Target, phosphoenolpyruvate--glycerone phosphotransferase (possibly one domain of it): MSLGIVVVSHVPEIAAGIQRLLGQVAQDVSITIAGGTDDNQVGTSLTKITQAFDANHADELLAFYDLGSAKMNLEMAIEMSDKTVHLYDTALIESAYTAASLLQAAVPLADVEAQLAPLKIK
Starting binder, a 65-residue minibinder: SNELIEKVFRTKRFQEVVEAFPGDPEFQRLYEAVKETGSEAALNELLDYAYEGHREDRRRWRRSN

Folding the sequences together gives this model.
Amino acid sequence: MSLGIVVVSHVPEIAAGIQRLLGQVAQDVSITIAGGTDDNQVGTSLTKITQAFDANHADELLAFYDLGSAKMNLEMAIEMSDKTVHLYDTALIESAYTAASLLQAAVPLADVEAQLAPLKIK
Amino acid sequence: SNELIEKVFRTKRFQEVVEAFPGDPEFQRLYEAVKETGSEAALNELLDYAYEGHREDRRRWRRSN
């Protein structure tokens, strides 16, 4: 059983930057992104989110997002997906980095979630 | 596409969003635009409107405290 990470941002460059950052500490963790609208403007894309879920090598995903309306798109994408996706209302950069580091170290999900709990800000 | 939007309409989450705005004419206008266009841009506009309603309630609470 593998755990992967999905990062969603209203800005394509933010999503890509976070993926790059996490990749430095989590070489073995599948990290996929959805940044911006379909035409790379500020906003979110349900299409990109569903594609990020499908492209992730893991069957169980931890999802992080930047701003509130992204959550609604994520919730709908989660209902439409065959994968198990855990959605966190946490500070985006800090929580995604923490999750990536711990998953790379094979920390069990329950312990990862305990470390994410203090980062809840939404 | 119409196919993605139809799947969205069947989600429990979207049904909850619709039920949270009974009798709201602006919500209805935006919802009809989603149905008519089948576009994600229209969907995002509707969801942004719904999110601003929830955020406005939180801001009012904070201002009064």
């Amino acid at each position: 059983m593998s755990l992967g990470i999905v990062v969603v941002s209203h800005v394509p460059e933010i999503a890509a930057g976070i993926q790059r950052l996490l990749g430095q500490v989590a070489q073995d963790v599948s990290i996929t992104i959805a940044g911006g609208t379909d035409d790379n403007q500020v906003g979110t894309s349900l299409t990109k989110i569903t594609q990020a879920f499908d492209a992730n090598h893991a069957d169980e995903l931890l999802a992080f997002y930047d701003l509130g309306s992204a959550k609604m798109n994520l919730e709908m994408a989660i209902e439409m997906s065959d994968k198990t996706v855990h959605l966190y209302d946490t500070a985006l950069i800090e929580s995604a980095y923490t999750a990536a580091s711990l998953l790379q170290a094979a920390v069990p999900l329950a312990d990862v979630e305990a470390q994410l709990a203090p980062l809840k800000i939404k | 596409s119409n196919e993605l939007i139809e799947k969205v309409f069947r989600t429990k989450r979207f049904q909850e969003v619709v039920e949270a705005f009974p009798g709201d004419p602006e919500f209805q206008r935006l919802y009809e635009a989603v149905k008519e266009t089948g576009s994600e841009a229209a969907l995002n506009e509707l969801l942004d409107y719904a999110y601003e309603g929830h955020r406005e309630d939180r801001r009012r609470w904070r201002r009064s405290n």

The site on the target combines a greasy patch with a polar rim. Leu46, Met72, Met76 and Met80 supply the grease, Glu75 and Glu79 add negative charge beside it, and Thr37, Asp38, Thr44, Ser45, Thr47, Ser69 and Asn73 offer polar groups. The starting binder meets this surface with three stretches. Its first helix places Leu4, Lys7 and Val8 against Met80, and Leu4 also reaches Leu46. The loop residue Thr11 and the second helix follow, with Phe14 on Met76 and Arg13 in a salt bridge with Glu75. The fourth helix brings Glu40, Asn44, Leu47, Asp48, Ala50 and Tyr51 to the remaining surface. Every structure here is a model, and whether a mutation helps, hurts or leaves binding alone is likewise a computed verdict, not a laboratory measurement.

Each trial changes the template, meaning the best design so far.

Q: Trial 1 makes two mutations, Val8Ala in the binder's first helix and Asn44Gln in its fourth. What happens to binding when one side chain shrinks and the other lengthens?

A: The double mutant is predicted to bind more tightly, and it becomes the template. Val8 rests on the target's Met80; Ala8 only grazes Leu46, Met76 and Met80. Asn44 hydrogen-bonds to Asn73 and to the backbone of Thr44, while Gln44 bonds to the side chains of both. The longer amide may suit this polar rim, but the two mutations arrive together, so neither can claim the gain.

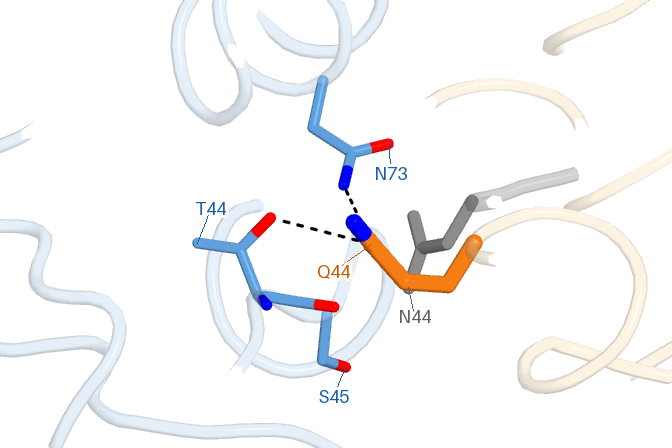
Close-up of Asn44Gln beside the target's Thr44, Ser45 and Asn73, with the old side chain in gray, the new one in orange and the target's residues in blue. Throughout, dashed lines are the polar contacts of just the one model drawn; the discussion ignores those that don't recur across predictions.

Q: Trial 2 is Leu46Ala, in the binder's fourth helix. Does a residue that has no steady contact with the target matter?

A: This mutant comes out behind in the prediction, and the template stays as it is. Neither the binder's Leu46 nor its replacement Ala46 holds a steady contact with the target, so the interface doesn't explain the loss. One possibility is that the large greasy side chain helps to hold the binder's own helices together.

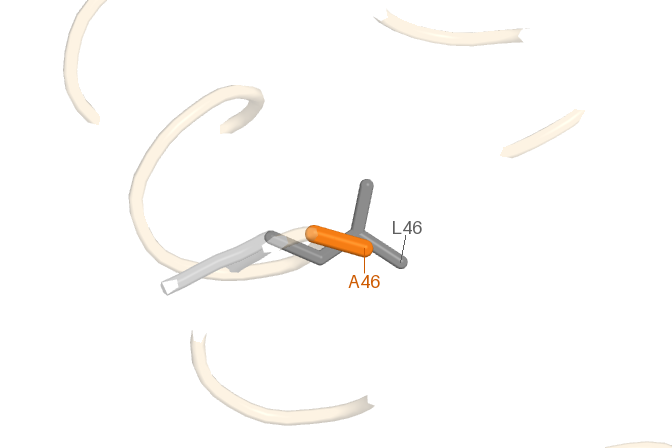
Close-up of Leu46Ala on the binder, where no target residue is near enough to be drawn.

Q: Trial 3 is Leu4Ala, near the start of the first helix. How much does the binder rely on this side chain?

A: Computed binding goes down, so the template is kept. Leu4 lies against the target's Leu46, Thr47 and Met80, whereas Ala4 has only faint contact with Leu46 and Met80. Glu40, over on the fourth helix, also loses hydrogen bonds to Ser45 and to the backbone of Thr47. The likely reason is lost greasy surface where the target is itself greasy.

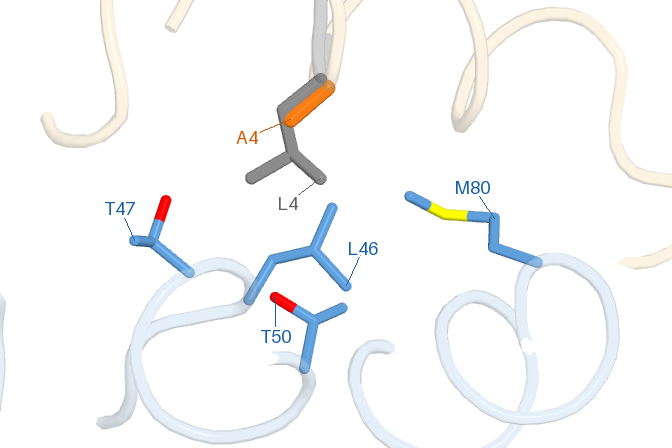
Close-up of Leu4Ala beside the target's Leu46, Thr47, Thr50 and Met80.

Q: Trial 4 is Tyr51Ala, on the fourth helix. What follows when a large aromatic ring is cut back to a methyl group?

A: The mutation is predicted to boost binding, and the mutant is the new template. Tyr51 sits against Gly68 and Ser69; Ala51 makes only light contact with Ser69 and Met72. Elsewhere, Ala8 now rests on Met80, Arg13 reaches Met72, and the side chain of Gln44 bonds to the backbone of Thr44. In exchange, Leu4 leaves the target's Leu46 and Glu40 gives up two hydrogen bonds. Perhaps the smaller residue lets the binder settle more closely at those other positions.

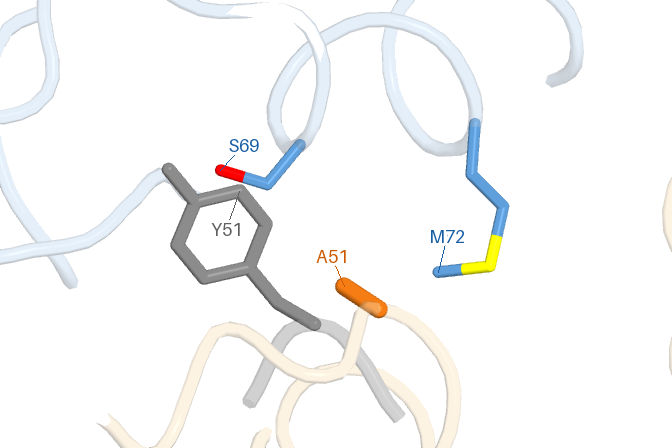
Close-up of Tyr51Ala beside the target's Ser69 and Met72.

Q: Trial 5 pairs Val17Ile in the second helix with Ala41Arg in the fourth. What do a slightly bigger greasy residue and a new positive charge do together?

A: The pair is predicted to bind more weakly, and the template doesn't change. Ile17 stays on Met72, just as Val17 does, and position 41 has no steady target contact before or after. Around them, Arg13 loses Met72, Gln44 loses Ser45, and Arg55 loses its hydrogen bond to Ser69, although Gln44 gains one to the backbone of Leu46. The trial can't say which mutation is responsible.

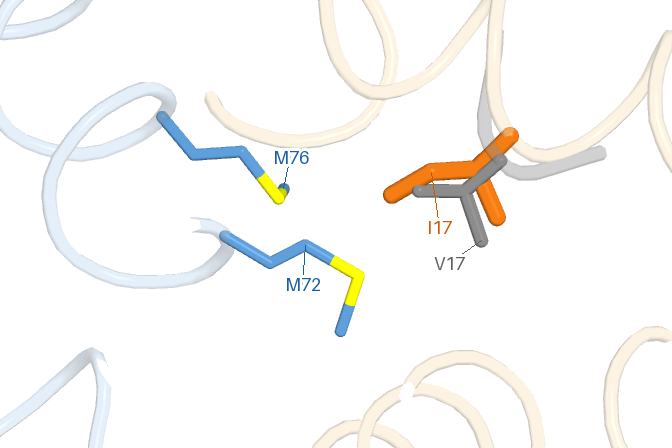
Close-up of Val17Ile, from the pair with Ala41Arg, beside the target's Met72 and Met76.

Q: Trial 6 tests Val17Ile by itself. How does the single mutation fare?

A: It too comes out behind in the prediction, and the template is retained. Ile17 keeps the contact with Met72, and Gln44 again gains a hydrogen bond to the backbone of Leu46. The contacts therefore look no poorer, and they leave the loss unexplained; a little crowding from the extra carbon is one possible cause. Val17Ile is thus unfavorable even without Ala41Arg, whose own effect remains unknown.

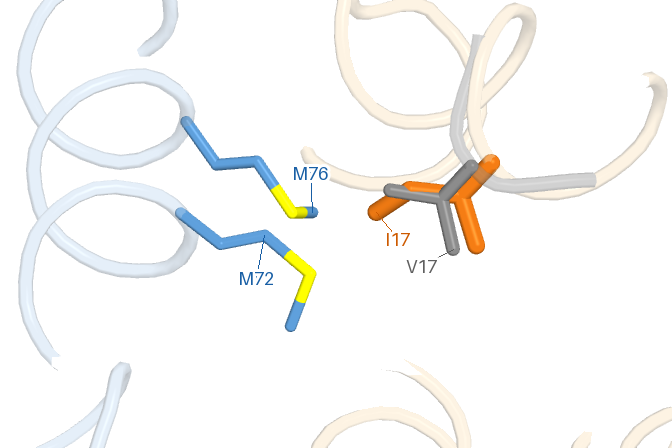
Close-up of Val17Ile as a single mutation beside the target's Met72 and Met76.

Q: Trial 7 is Asp57Gly, further along the fourth helix and away from the target. Can a mutation there register at all?

A: It does, as a predicted loss, and the template is unchanged. Position 57 has no steady target contact with either residue. The one recorded change at the interface is that Arg55 no longer hydrogen-bonds to Ser69. Glycine tends to loosen helices, so a less rigid fourth helix may be the cause.

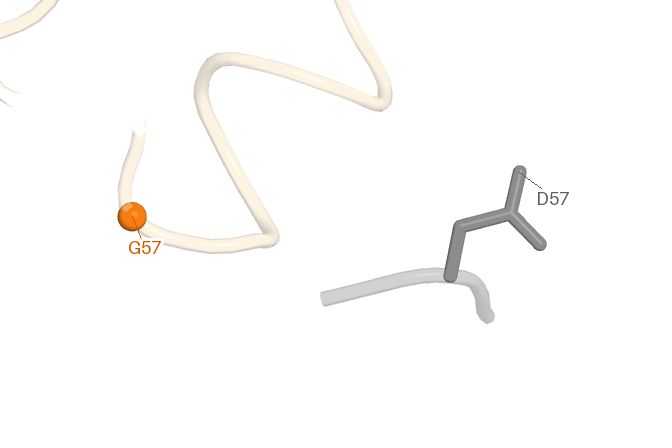
Close-up of Asp57Gly on the binder, where no target residue is near enough to be drawn.

Q: Trial 8 is Lys12Leu, at the start of the second helix, where the binder runs close to the target's Glu79. What does exchanging a charged side chain for a greasy one do?

A: Computed binding goes down by a wide margin, and the template holds. In the template, the backbone of Lys12 hydrogen-bonds to Glu79. For the leucine mutant, the model offers no placement that can be trusted, so its contacts can't be compared. Losing a positive charge near an acidic residue may contribute.

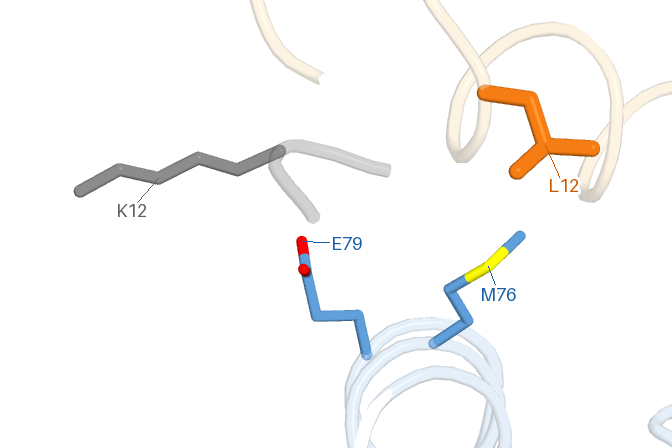
Close-up of Lys12Leu beside the target's Met76 and Glu79.

Q: Trial 9 is Lys7Ser, in the first helix. Is a short polar side chain an adequate stand-in for a long charged one?

A: The serine mutant is predicted to bind more weakly, so the template stays. Both Lys7 and Ser7 touch Met80, but with serine in place Leu4 drops its own contact with Met80 and Arg55 loses its hydrogen bond to Ser69. A shorter side chain probably covers less of the methionine.

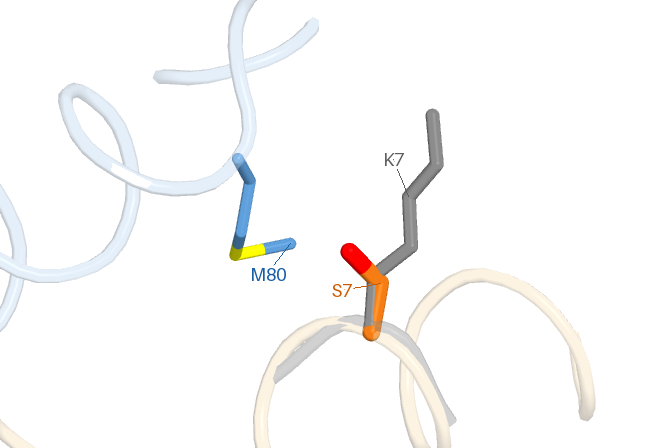
Close-up of Lys7Ser beside the target's Met80.

Q: Trial 10 is Pro22Ser, in a loop that doesn't touch the target. What does the prediction make of it?

A: It gives a predicted gain, and the serine mutant becomes the template. Neither Pro22 nor Ser22 has a steady contact with the target, and no other contact is seen to change. The interface offers no explanation; an effect on the binder's own loop is possible, but nothing here shows it.

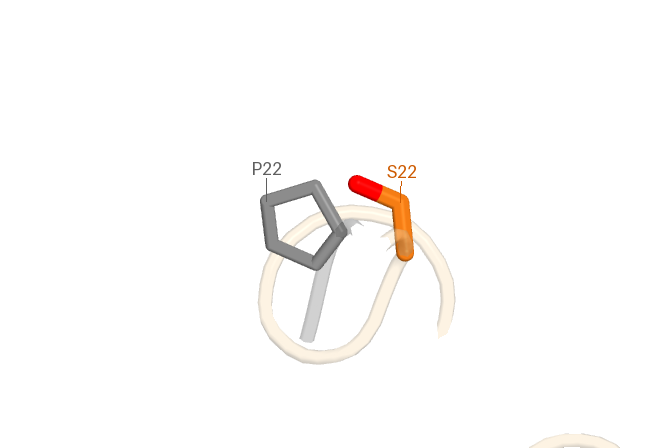
Close-up of Pro22Ser on the binder, where no target residue is near enough to be drawn.

Q: Trial 11 is Arg55Glu, on the fourth helix. What does reversing the charge do at this edge of the interface?

A: Predicted binding stays about level, and the template is not replaced. Arg55 rests on Ser69 and hydrogen-bonds to it, while Glu55 has no steady target contact. Since both contacts vanish at almost no predicted cost, they probably add little. Ser69 is uncharged, which may be why it shows no strong preference for arginine.

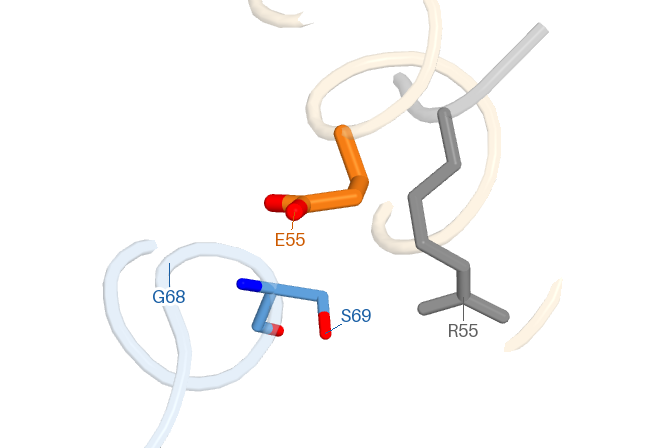
Close-up of Arg55Glu beside the target's Gly68 and Ser69.

Q: Trial 12 joins Phe14Tyr in the second helix with Asp48Lys in the fourth. How does the binder take an added hydroxyl and a reversed charge?

A: The double mutant comes out far behind in the prediction, and the template remains. Phe14 lies on Met76, and Asp48 lightly touches Thr37 and Thr44. No reliable placement emerges for the mutant, so neither new side chain can be described at the interface. A polar hydroxyl near Met76 could be unwelcome, but the blame can't be divided between the two mutations.

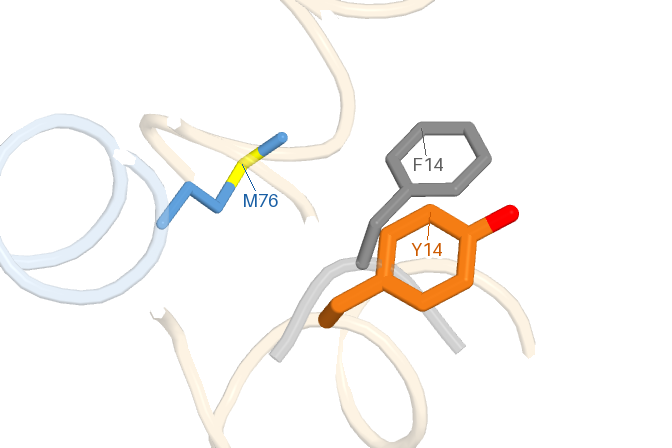
Close-up of Phe14Tyr, from the pair with Asp48Lys, beside the target's Met76.

Q: Trial 13 is Asp48Ala. What does the fourth helix lose when this acid becomes a methyl group?

A: It is predicted to diminish binding, and the template carries on. Asp48 has light contact with Thr37 and Thr44; Ala48 has none that lasts, and the neighboring Gln44 moves off Ser45. A polar side chain plausibly suits these two threonines better than a greasy stub.

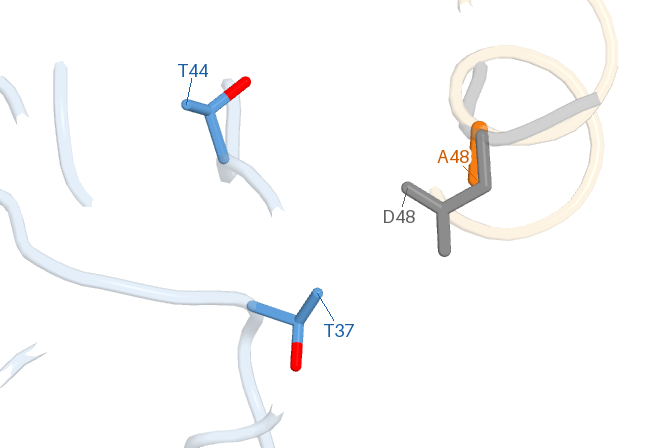
Close-up of Asp48Ala beside the target's Thr37 and Thr44.

Q: Trial 14 returns to Lys12Leu, now on a template that carries Ser22. Does the new background alter the result?

A: No, there is again a large predicted loss, and the template stands. As before, the template's Lys12 uses its backbone to hydrogen-bond to Glu79, and the mutant has no dependable modelled position. The missing positive charge remains a reasonable suspect, though contacts can't confirm it.

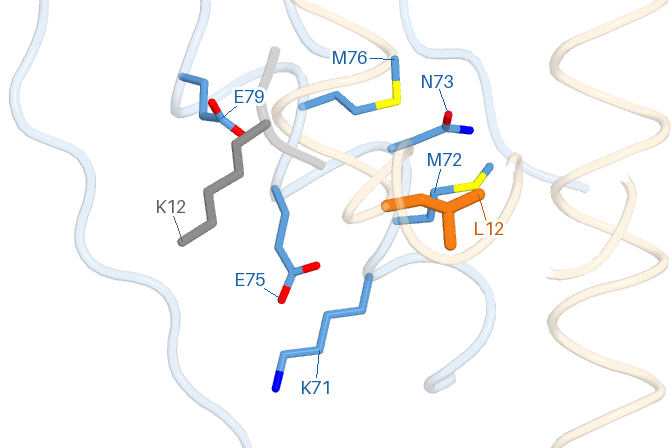
Close-up of Lys12Leu in the Ser22 background, beside the target's Met76 and Glu79.

Q: Trial 15 is Thr11Ile, in the loop between the first two helices. What does a bulkier, fully greasy side chain do here?

A: The mutant is predicted to bind far more weakly, and the template is kept. Thr11 sits against Met76, Glu79 and Met80. Ile11 keeps the first two and gains Glu75, but it loses Met80. Lys7 loses its contacts with Met80 as well, including a hydrogen bond to its backbone, and Leu4 leaves Thr47. The added bulk may push the first helix away from its place.

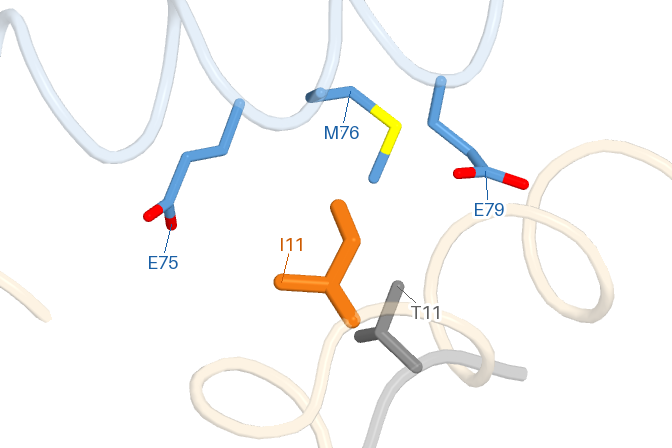
Close-up of Thr11Ile beside the target's Glu75, Met76 and Glu79.

Q: Trial 16 combines Lys7Arg with Gln44Tyr. One keeps its charge and the other trades an amide for an aromatic ring; what is the result?

A: Computed binding goes down sharply, leaving the template in place. Arg7 repeats the contacts of Lys7, resting on Met80 and bonding to its backbone. Gln44 touches Thr37 and Ser45 and hydrogen-bonds to the backbone of Asp38 and Thr44; Tyr44 lies instead on His10, Gly43 and Thr44, without those bonds. The contacts point toward position 44, where a bulky ring may fit poorly, but the mutations are not separated.

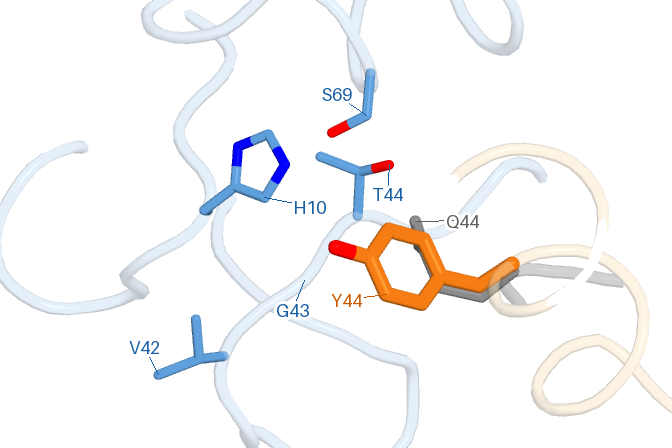
Close-up of Gln44Tyr, from the pair with Lys7Arg, beside the target's His10, Gly43 and Thr44.

Q: Trial 17 is Ala50Arg, on the fourth helix facing Met72. Can the interface accept a long, charged side chain there?

A: The prediction shows a large loss, and the template is unaltered. Ala50 and Arg50 both contact Met72, yet Leu4 loses Thr47, and Gln44 loses Thr37 and its bond to the backbone of Asp38. A big charged group against a greasy methionine probably disturbs the fit around it.

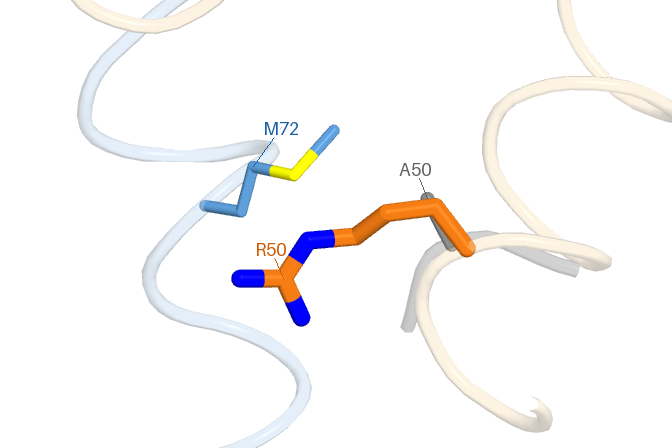
Close-up of Ala50Arg beside the target's Met72.

Q: Trial 18 is Gln44Thr. Is a shorter polar side chain enough at this position?

A: This one is predicted to bind far more weakly, and the template persists. Thr44 on the binder makes a hydrogen bond to Asp38, but the contacts of Gln44 with Thr37 and Ser45 are gone, as are its bonds to the backbone of Asp38 and Thr44. Leu4 also leaves Thr47. Threonine is probably too short to replace all that glutamine does.

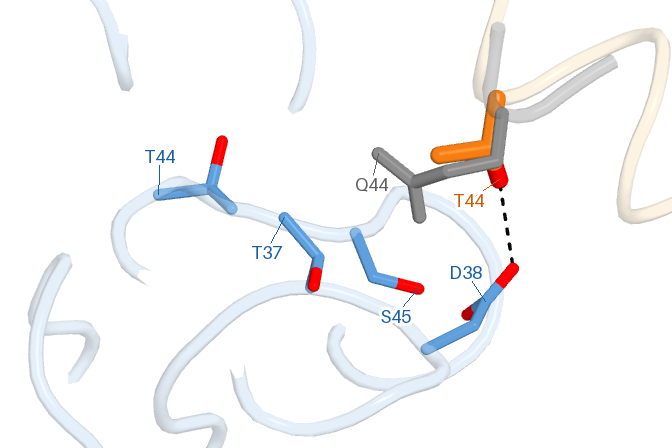
Close-up of Gln44Thr beside the target's Thr37, Asp38, Thr44 and Ser45.

Q: Trial 19 pairs Ala8Leu in the first helix with Lys12Glu in the second. How do more grease and a reversed charge balance out?

A: The pair comes out behind in the prediction, and the template is not displaced. Leu8 touches Leu46, Met76 and Met80, more than Ala8 does. Glu12 keeps the backbone hydrogen bond to Glu79 but sets two negative charges near each other. Thr11 loses Met76, Arg13 loses Met72 and Gln44 loses Ser45, while Val17 gains Met76. Repulsion between the acids may outweigh the added grease, though the two effects can't be separated.

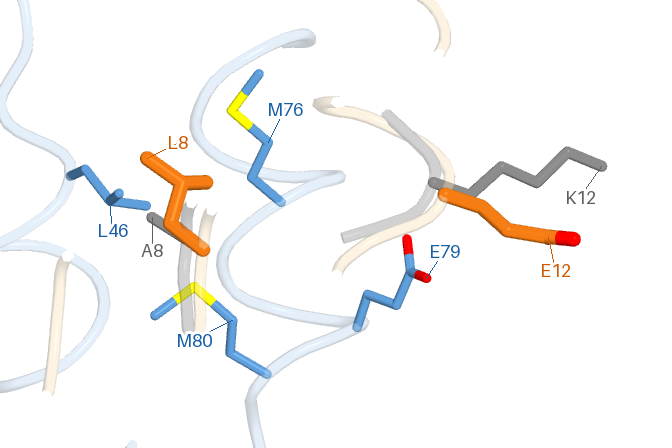
Close-up of Ala8Leu and Lys12Glu beside the target's Leu46, Met76, Glu79 and Met80.

The best design overall is the template set in trial 10. It carries Val8Ala, Asn44Gln, Tyr51Ala and Pro22Ser, and it is predicted to bind far more tightly than the starting binder.

Final binder: SNELIEKAFRTKRFQEVVEAFSGDPEFQRLYEAVKETGSEAALQELLDYAAEGHREDRRRWRRSN

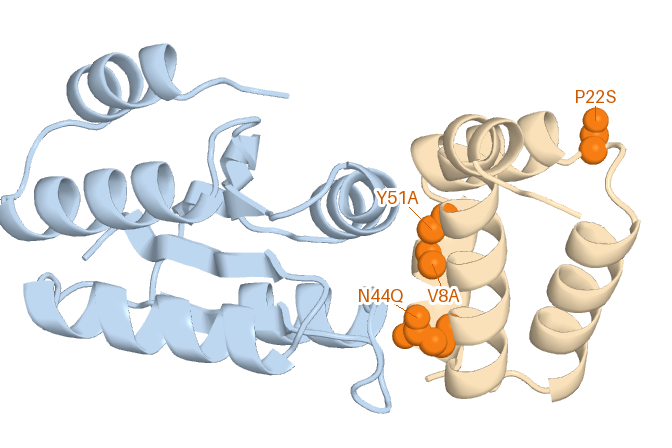
The whole final complex, with the target in pale blue, the binder in pale orange and the side chains that differ from the start shown as orange spheres.

Q: What does this target want from a binder?

A: The predictions favor a greasy, closely fitted center with a polar edge. Leu4 should stay large and greasy for Met80 and its surroundings, and Lys7 should stay long. At position 17, valine is preferred to isoleucine. Alanine is the better choice at 50, where arginine brings a large predicted loss, and at 51, where it improves on tyrosine. Alanine at 8 also belongs to the best design, but both trials there include a second mutation, so that preference is less certain. Phe14 rests on Met76 and is worth keeping, though its only trial is a paired one.

Around the acidic residues, the predictions favor lysine at 12: leucine fares very badly twice, and glutamate does worse in a pair. Arg13 forms a salt bridge with Glu75 and is never mutated, so keeping it is sensible but untested. Thr11 should not become isoleucine.

On the polar rim, glutamine is the favored residue at 44. Threonine is much worse, and tyrosine is too, in a pair. Asp48 is better kept than cut to alanine, while position 55 tolerates either charge. Finally, residues away from the target still count: Leu46 and Asp57 on the binder are best left alone, and serine is favored at 22, for reasons the contacts don't reveal.